The target is a bacterial toxin of the RelE/ParE family, from a type II toxin-antitoxin system, and the starting design is a 115-residue nanobody.

Target sequence: MRILDAMYELRFDKNAENVYKKVEVNLVRRLNRCFEHLRENLYSHPNLKRLSGTLSGLYRCRVGDWRVIYEVVESEQVVNILQIVHRGSAYR

Starting design: QVQLQESGGGLVQPGGSLRLSCAASGSISQILKYGWYRQPPGKQREWVATISISGTTDYADSVKGRFAISRDNAKNTVYLQMNDLKPEDTAVYYCNAVTLYGESWGQGTQVTVSS

Backbone model:
């Protein structure tokens, strides 16, 4: 039995899109895998983490030393990619 | 760092309207969401509304249908439109902005609803 494709539409904040366009090609490939998983298997993604505290309502996906910060709008089946950031502490 | 400056508070009669503004400056590209909070006289600060940078909103039950949060990306400004104001809406209203590294607060603007 095939599960119907409950794909989510990805939308990028302008700043996240700008980061995506500037990173090296190897990171782009890994980010694309993360994005494909978010579109197809949102809640079963192995690197998914729900954020808490002041960041409640947001999620994080880890891609090496980078983080993809996103939110899910279930009523529209949209994932909004809000930021793509390096961990920061690794670059002191 | 993110700096926030509120404006638009004042004295208004019950049933009236006000629009609060919150201008953001500094490291604004780091902001993930904005919020409005309020502190009524003698009470703890309470959440009012939130808007993410993608435009997703949420509201406290006490203000749903009366208040609307919105954003102007070009001006880096968040608004709180407050309609059908009631005496219990009297409070100092604070804007905040949330990043991965913490949150920033404005100094607050007083809203007084009185006849």
């Amino acid at each position: 039995m095939r599960i119907l494709d409950a794909m989510y539409e990805l939308r990028f904040d302008k700043n996240a899109e700008n980061v995506y366009k500037k990173v090296e090609v190897n990171l782009v490939r890994r980010l694309n895998r993360c994005f494909e998983h978010l579109r197809e298997n949102l809640y079963s993604h192995p690197n998914l983490k729900r954020l808490s505290g002041t960041l409640s309502g947001l999620y994080r996906c880890r891609v090496g030393d980078w983080r993809v910060i996103y939110e899910v709008v279930e009523s529209e089946q949209v994932v909004n990619i809000l930021q793509i950031v390096h961990r920061g502490s690794a670059y002191r | 760092q993110v700096q926030l400056q509120e404006s638009g508070g004042g004295l208004v009669q019950p049933g009236g309207s006000l629009r609060l503004s919150c201008a953001a400056s500094g490291s604004i590209s780091q902001i993930l969401k904005y919020g409005w909070y309020r502190q009524p006289p003698g009470k703890q600060r309470e959440w009012v509304a939130t808007i993410s940078i993608s435009g997703t909103t949420d509201y406290a039950d006490s203000v749903k249908g009366r208040f609307a949060i919105s954003r102007d990306n070009a001006k880096n400004t968040v608004y709180l439109q407050m309609n059908d104001l009631k005496p219990e809406d009297t409070a100092v209203y604070y804007c905040n902005a949330v990043t991965l590294y913490g949150e920033s607060w404005g100094q607050g603007t007083q809203v007084t609803v009185s006849s």

Numbering runs sequentially along each chain, without an antibody scheme. All structures and binding effects here come from computed models of the complex, not from measurements.

In the binder's CDR1, the backbones of Ser29 and Gln30 hydrogen-bond to target Gln83. Leu32 rests against target Leu58, Ile69, Leu82 and Gln83, and Lys33 bonds to the backbone of target Thr54 and Ser56. In CDR2, Ser52, Ser54 and Thr56 bond to target Glu71, while Ile53 lies against target Asp13 and Leu82. In CDR3, Val98 meets target Thr54 and Leu55, and Leu100 meets target Ile69.

Every substitution is in the binder and is made on the reference, the best design so far, initially the starting design.

## Design 1: position 30

Problem: What does Gln30Ser do to binding?

Solution: Predicted affinity stays about level. Either residue bonds to target Gln83 through its backbone, so the side chain probably matters little. The reference stands.

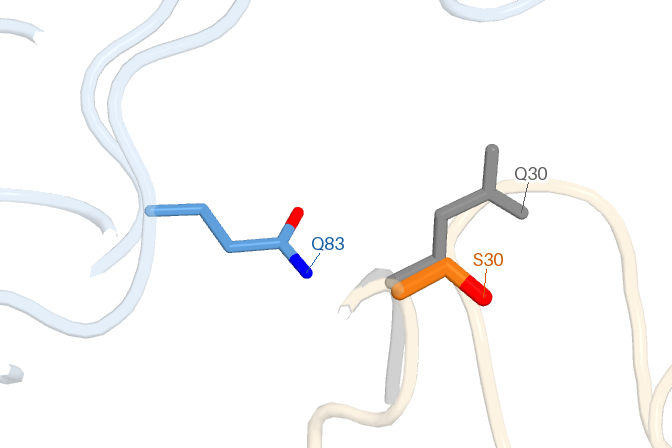
Gln30Ser beside target Gln83, with the old side chain gray, the new one orange and target residues blue. Here and below, any dashes link polar atoms that lie close in one sampled model; the description keeps to bonds found in a majority of the models.

## Design 2: position 100

Problem: How does Leu100Phe fare?

Solution: It comes out ahead in the prediction and becomes the reference. Leucine reaches only target Ile69, whereas the ring also meets Leu55, Arg67, Val85 and Arg87. Binder Ser29 gains a backbone bond to target Asn15, and binder Tyr101 bonds to target His86's backbone, though binder Gln30 loses its bond. Broader packing may help, but so may these shifts.

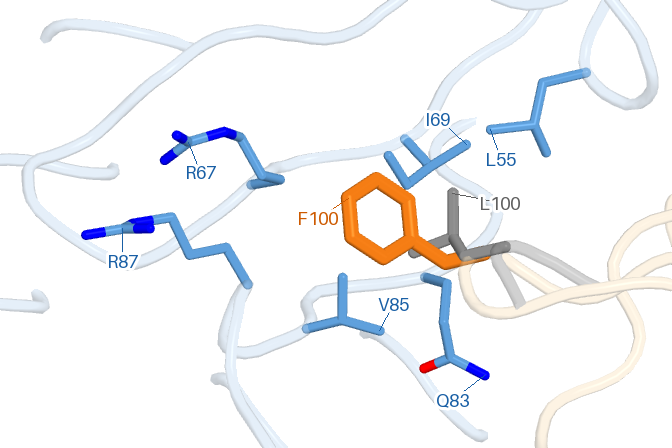
Leu100Phe among target Leu55, Arg67, Ile69, Val85 and Arg87.

## Design 3: positions 99 and 101

Problem: What follows from Thr99Gly with Tyr101Val?

Solution: Predicted affinity decreases sharply, and no reliable pose emerges. Thr99 only grazes target Leu55, while Tyr101 bonds to target His86's backbone. Removing that bond or loosening the loop with glycine could be responsible.

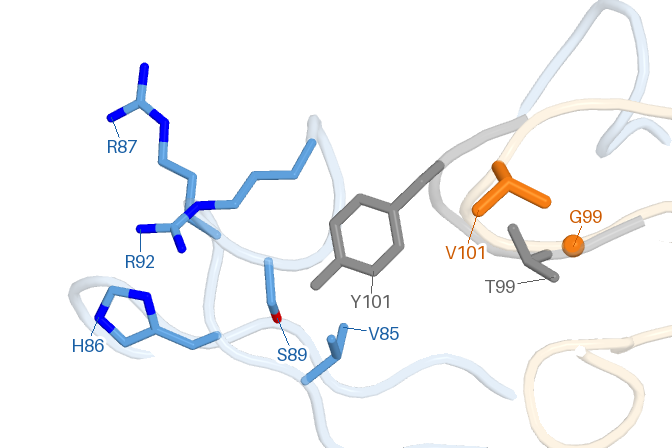
Tyr101Val and Thr99Gly near target Val85, His86 and Arg87.

## Design 4: positions 32 and 54

Problem: What is the effect of Leu32Tyr plus Ser54Thr?

Solution: The pair is predicted to weaken binding greatly, leaving the placement uncertain. Tyrosine may crowd leucine's site between target Leu58, Ile69 and Leu82. Threonine adds a methyl where serine bonds to target Glu71 and Asn80. Their effects cannot be separated.

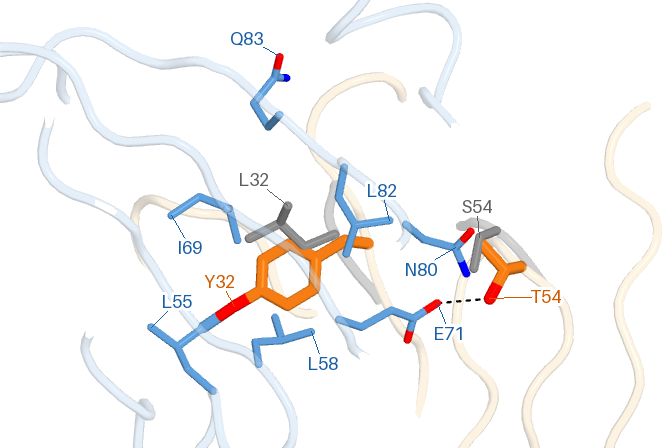
Leu32Tyr and Ser54Thr with target Leu58, Ile69, Glu71, Asn80 and Leu82.

## Design 5: position 33

Problem: How does Lys33Gln compare with the reference?

Solution: It is a much poorer predicted binder, without a dependable pose. Lysine's long, charged side chain bonds to the backbone of target Thr54 and Ser56, which the shorter, neutral glutamine plausibly cannot match.

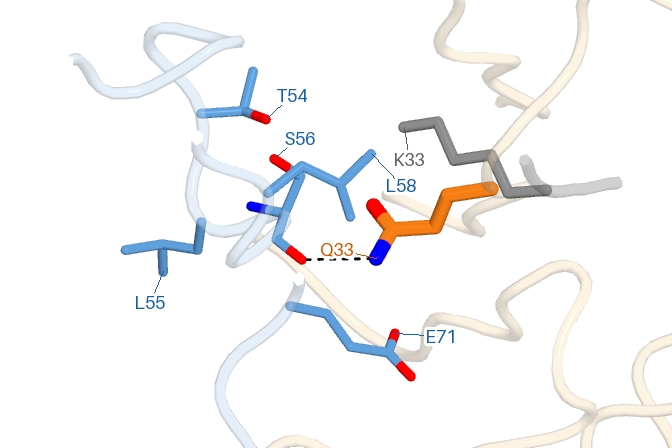
Lys33Gln near target Thr54, Leu55 and Ser56.

## Design 6: position 54

Problem: What happens with Ser54Gly?

Solution: Predicted affinity increases, making this the reference. Serine's bonds to target Glu71 and Asn80 give way to glancing contact, and binder Phe100 leaves target Arg87. The contacts do not explain the gain, although glycine may let CDR2 turn more easily.

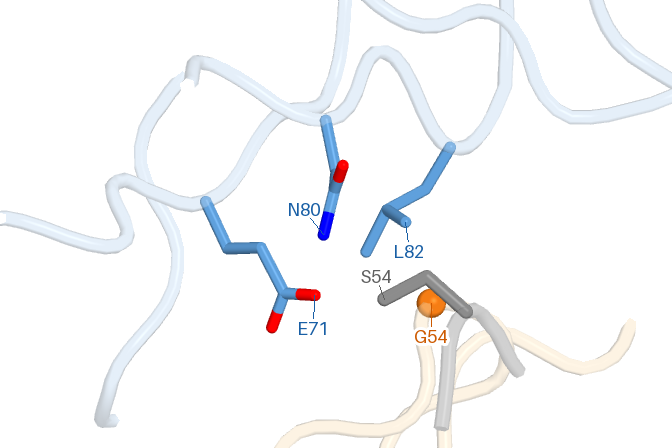
Ser54Gly beside target Glu71, Asn80 and Leu82.

## Design 7: position 33

Problem: With binder Gly54 in place, what does Lys33Gln do?

Solution: It again falls far behind in the prediction. Glutamine lies against target Leu58 but makes neither of lysine's bonds to the Thr54 and Ser56 backbone. Extra packing by binder Leu32 and Val98 apparently cannot compensate.

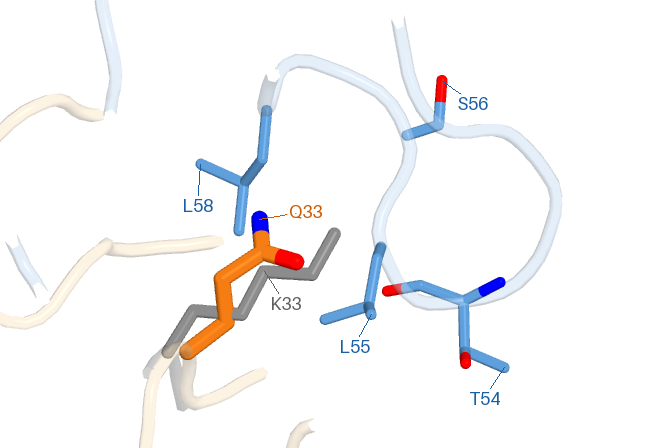
Lys33Gln with target Thr54, Ser56 and Leu58.

## Design 8: positions 53 and 103

Problem: Where do Ile53Trp and Glu103His leave the design?

Solution: It is expected to be a far weaker binder, and its pose is unresolved. Tryptophan may be too large for isoleucine's place against target Asp13 and Leu82. However, histidine also removes a negative charge near target Thr54, so the cause is open.

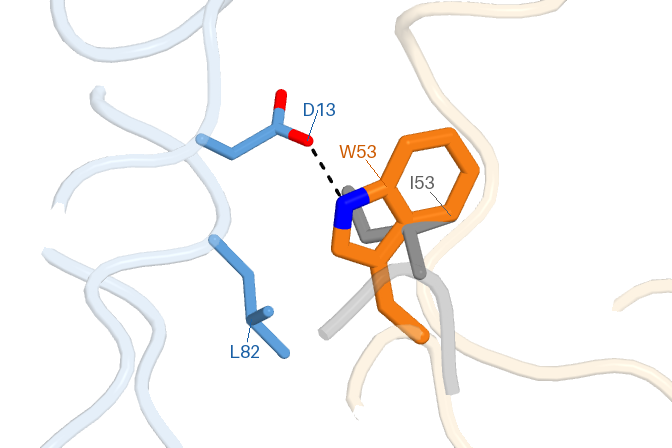
Ile53Trp beside target Asp13 and Leu82.

## Design 9: positions 56 and 98

Problem: What comes of Thr56Val with Val98Ala?

Solution: Together they are predicted to strengthen binding, and both enter the reference. Valine trades threonine's bond to target Glu71 for packing against it. Alanine contacts target Thr54 and Leu55, where Val98 meets only Thr54.

Binder Leu32 adds target Leu55 and Gln83, and binder Lys33 adds target Leu58 while losing its Thr54 bond. Binder Phe100 leaves target Leu55. The loops may settle more snugly, but neither substitution can be credited alone.

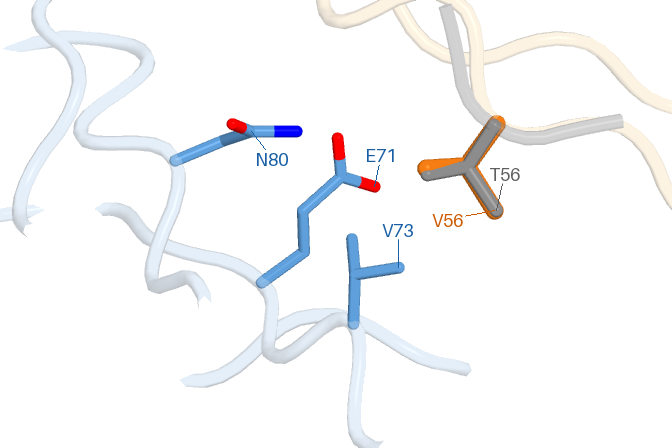
Thr56Val near target Glu71, Val73 and Asn80.

## Design 10: positions 32 and 52

Problem: How do Leu32Gln and Ser52Tyr affect binding?

Solution: Predicted affinity drops steeply, with no trustworthy pose. Glutamine brings a polar amide to the target's nonpolar patch at Leu55, Leu58, Ile69 and Leu82. Tyrosine puts a bulky ring where serine bonds to target Glu71. Either could be disruptive.

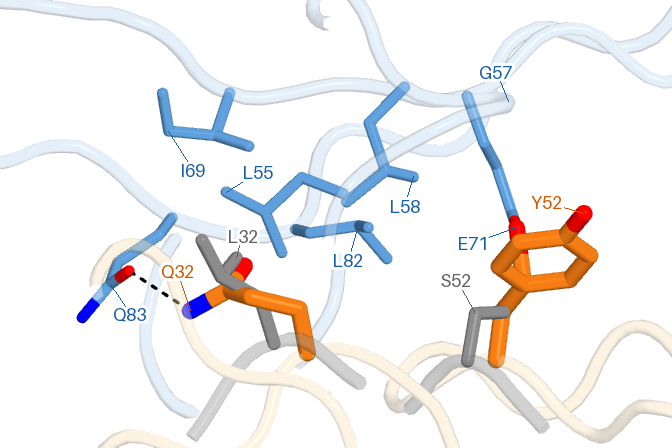
Leu32Gln and Ser52Tyr with target Leu58, Ile69, Glu71 and Leu82.

## Design 11: positions 52 and 101

Problem: What if Ser52Tyr is paired with Tyr101Phe?

Solution: This design also lands far behind in the prediction and cannot be placed reliably. Phenylalanine lacks the hydroxyl that can bond to target His86's backbone. Ser52Tyr is common to both designs and thus a suspect, but it is never tested alone.

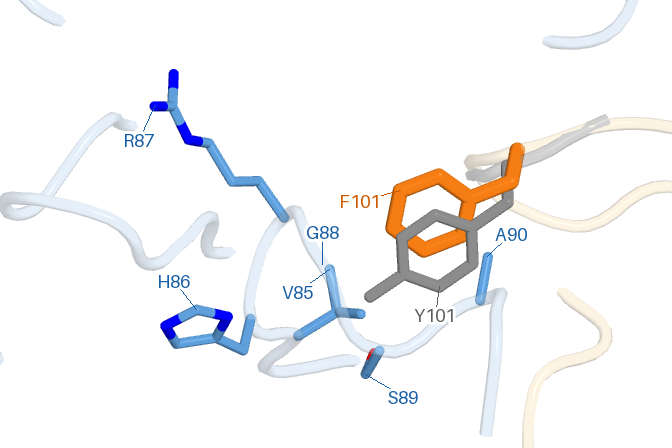
Tyr101Phe near target Val85, His86 and Arg87.

## Design 12: positions 31 and 100

Problem: What do Ile31Val and Phe100Tyr change?

Solution: Predicted binding is much the same, so the reference stays. Tyrosine keeps the ring's contacts with target Arg67, Ile69 and Val85, suggesting room for a hydroxyl. Valine merely brushes target Gln83, to which Ile31 makes a backbone bond.

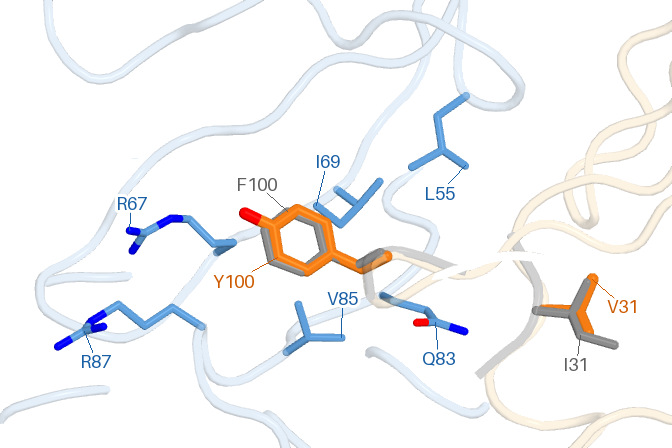
Phe100Tyr and Ile31Val with target Arg67, Ile69, Gln83 and Val85.

## Design 13: positions 30 and 52

Problem: How does Gln30Gly with Ser52Thr perform?

Solution: It roughly ties in the prediction and is not carried forward. Glycine retains the backbone bond to target Gln83, and threonine both bonds to and rests against target Glu71. Preserving these bonds may explain the tie, although binder Lys33 loses contact with target Leu55 and Leu58.

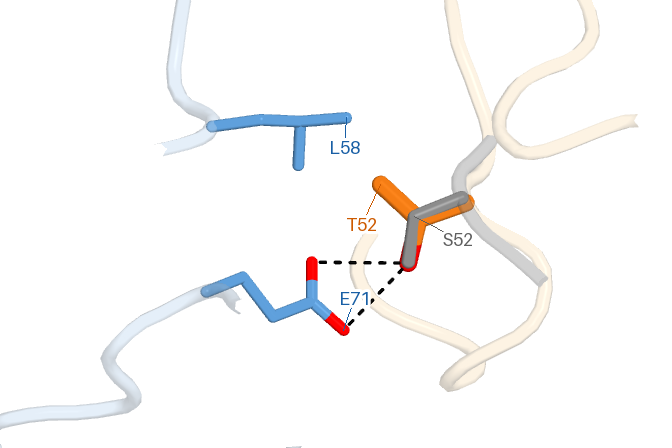
Ser52Thr beside target Leu58 and Glu71.

## Design 14: position 32

Problem: What does Leu32Phe do?

Solution: It is predicted to weaken binding severely. The ring keeps target Leu58, Ile69 and Gln83 and gains Val85, but gives up Leu55 and Leu82. Binder Ser29 also loses its bond to target Asn15. The site seems to need leucine's shape as well as its hydrophobicity.

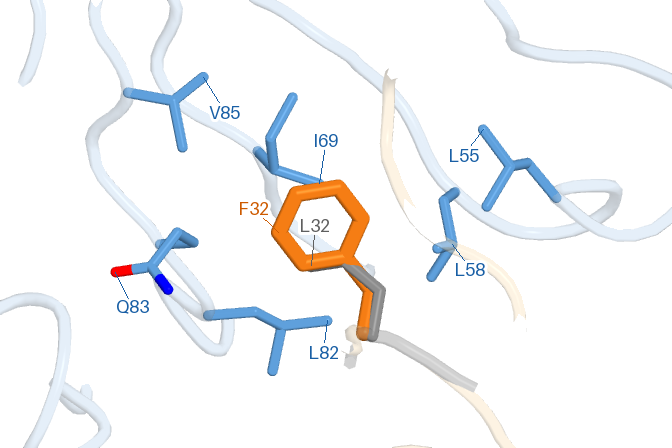
Leu32Phe among target Leu55, Leu58, Ile69, Leu82 and Val85.

## Design 15: position 98

Problem: What is the result of Ala98Pro?

Solution: Predicted affinity hardly moves, and alanine stays. Proline covers the same target residues, Thr54 and Leu55. Binder Lys33 regains its bond to target Thr54's backbone, while binder Leu32 loses target Leu82, so gains and losses may cancel.

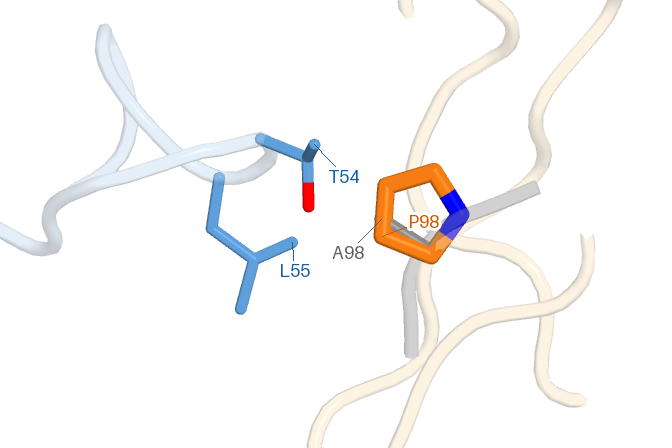
Ala98Pro against target Thr54 and Leu55.

## Design 16: position 100

Problem: How does Phe100Gly turn out?

Solution: It is about as good a predicted binder, and the reference holds. The ring's packing disappears, as do binder Ser29's bonds. However, glycine forms a backbone-to-backbone bond with target Arg92, and binder Tyr101 meets target Ala90 and Tyr91. CDR3 appears to find an alternative grip on the target's tail.

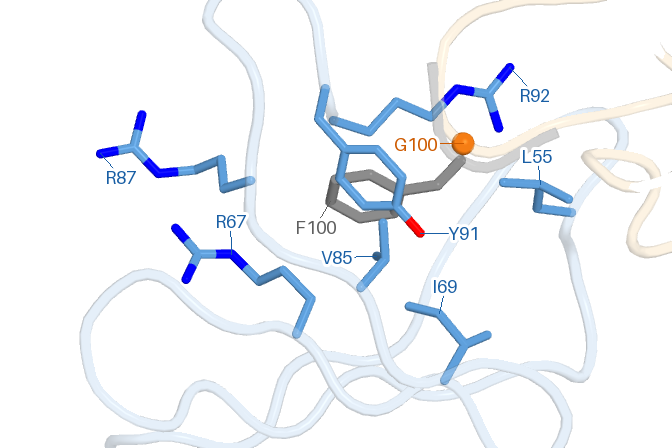
Phe100Gly with target Arg67, Ile69, Val85, Tyr91 and Arg92.

## Design 17: position 32

Problem: What follows from Leu32Pro?

Solution: A much weaker binder is expected. Proline touches target Leu58, Leu82 and Gln83 but misses Leu55 and Ile69, and binder Ser29 loses its bond to target Gln83. Proline probably underfills the site and may distort CDR1.

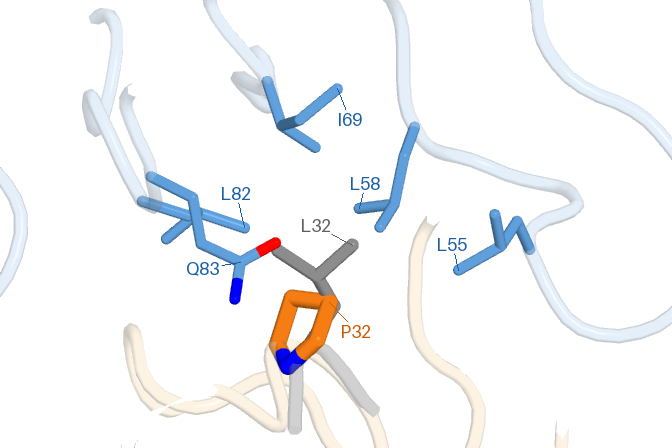
Leu32Pro among target Leu55, Leu58, Ile69, Leu82 and Gln83.

## Design 18: positions 32 and 99

Problem: How do Leu32Lys and Thr99Asp fare together?

Solution: They come out far behind in the prediction, with no credible pose. Lysine brings charge to leucine's nonpolar site, and aspartate adds charge where threonine skims target Leu55. Burying either could be costly.

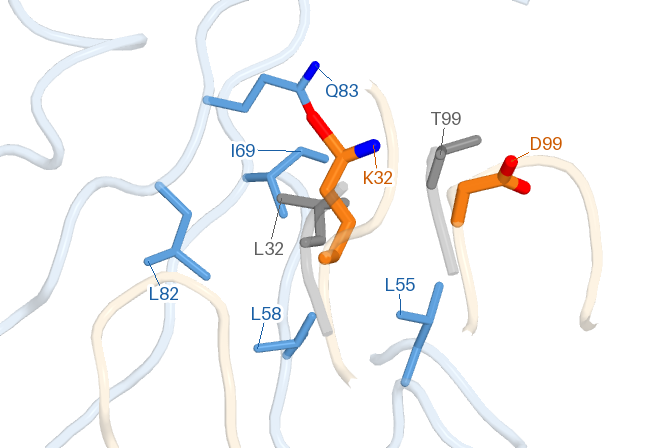
Leu32Lys and Thr99Asp near target Leu55, Leu58, Ile69 and Leu82.

## What the target wants

Design 9 is the best overall, carrying Ser54Gly, Thr56Val, Val98Ala and Leu100Phe. It is a far better predicted binder than the start, with a confidently modelled interface.

Final design: QVQLQESGGGLVQPGGSLRLSCAASGSISQILKYGWYRQPPGKQREWVATISIGGVTDYADSVKGRFAISRDNAKNTVYLQMNDLKPEDTAVYYCNAATFYGESWGQGTQVTVSS

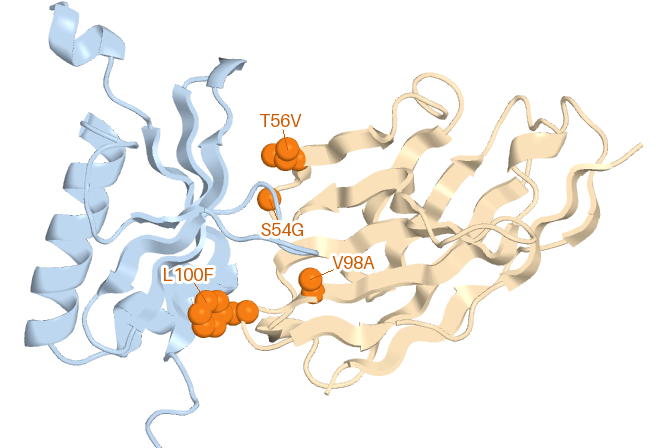
The final complex, with the target pale blue, the binder pale orange and side chains that differ from the start as orange spheres.

The predictions favor leucine at binder position 32, filling the patch of target Leu55, Leu58, Ile69 and Leu82, and lysine at 33, reaching the target backbone at Ser56. Just before them, CDR1 holds target Gln83 through its backbone, and position 30 tolerates small side chains.

In CDR2, they favor a small hydroxyl residue at 52 for target Glu71, Ile53 against target Asp13 and Leu82, and glycine at 54. Valine at 56 is supported jointly with a compact residue at 98, facing target Thr54 and Leu55. At 100, an aromatic ring suits target Arg67, Ile69 and Val85, though glycine does comparably through other contacts. Binder Tyr101 supplies a bond to target His86's backbone.

The clearest things to avoid are phenylalanine or proline at 32 and glutamine at 33. Polar or charged residues at 32, large rings at 52 or 53, and replacements at 99 or 101 also look unfavorable in the predictions, but only on evidence from paired substitutions.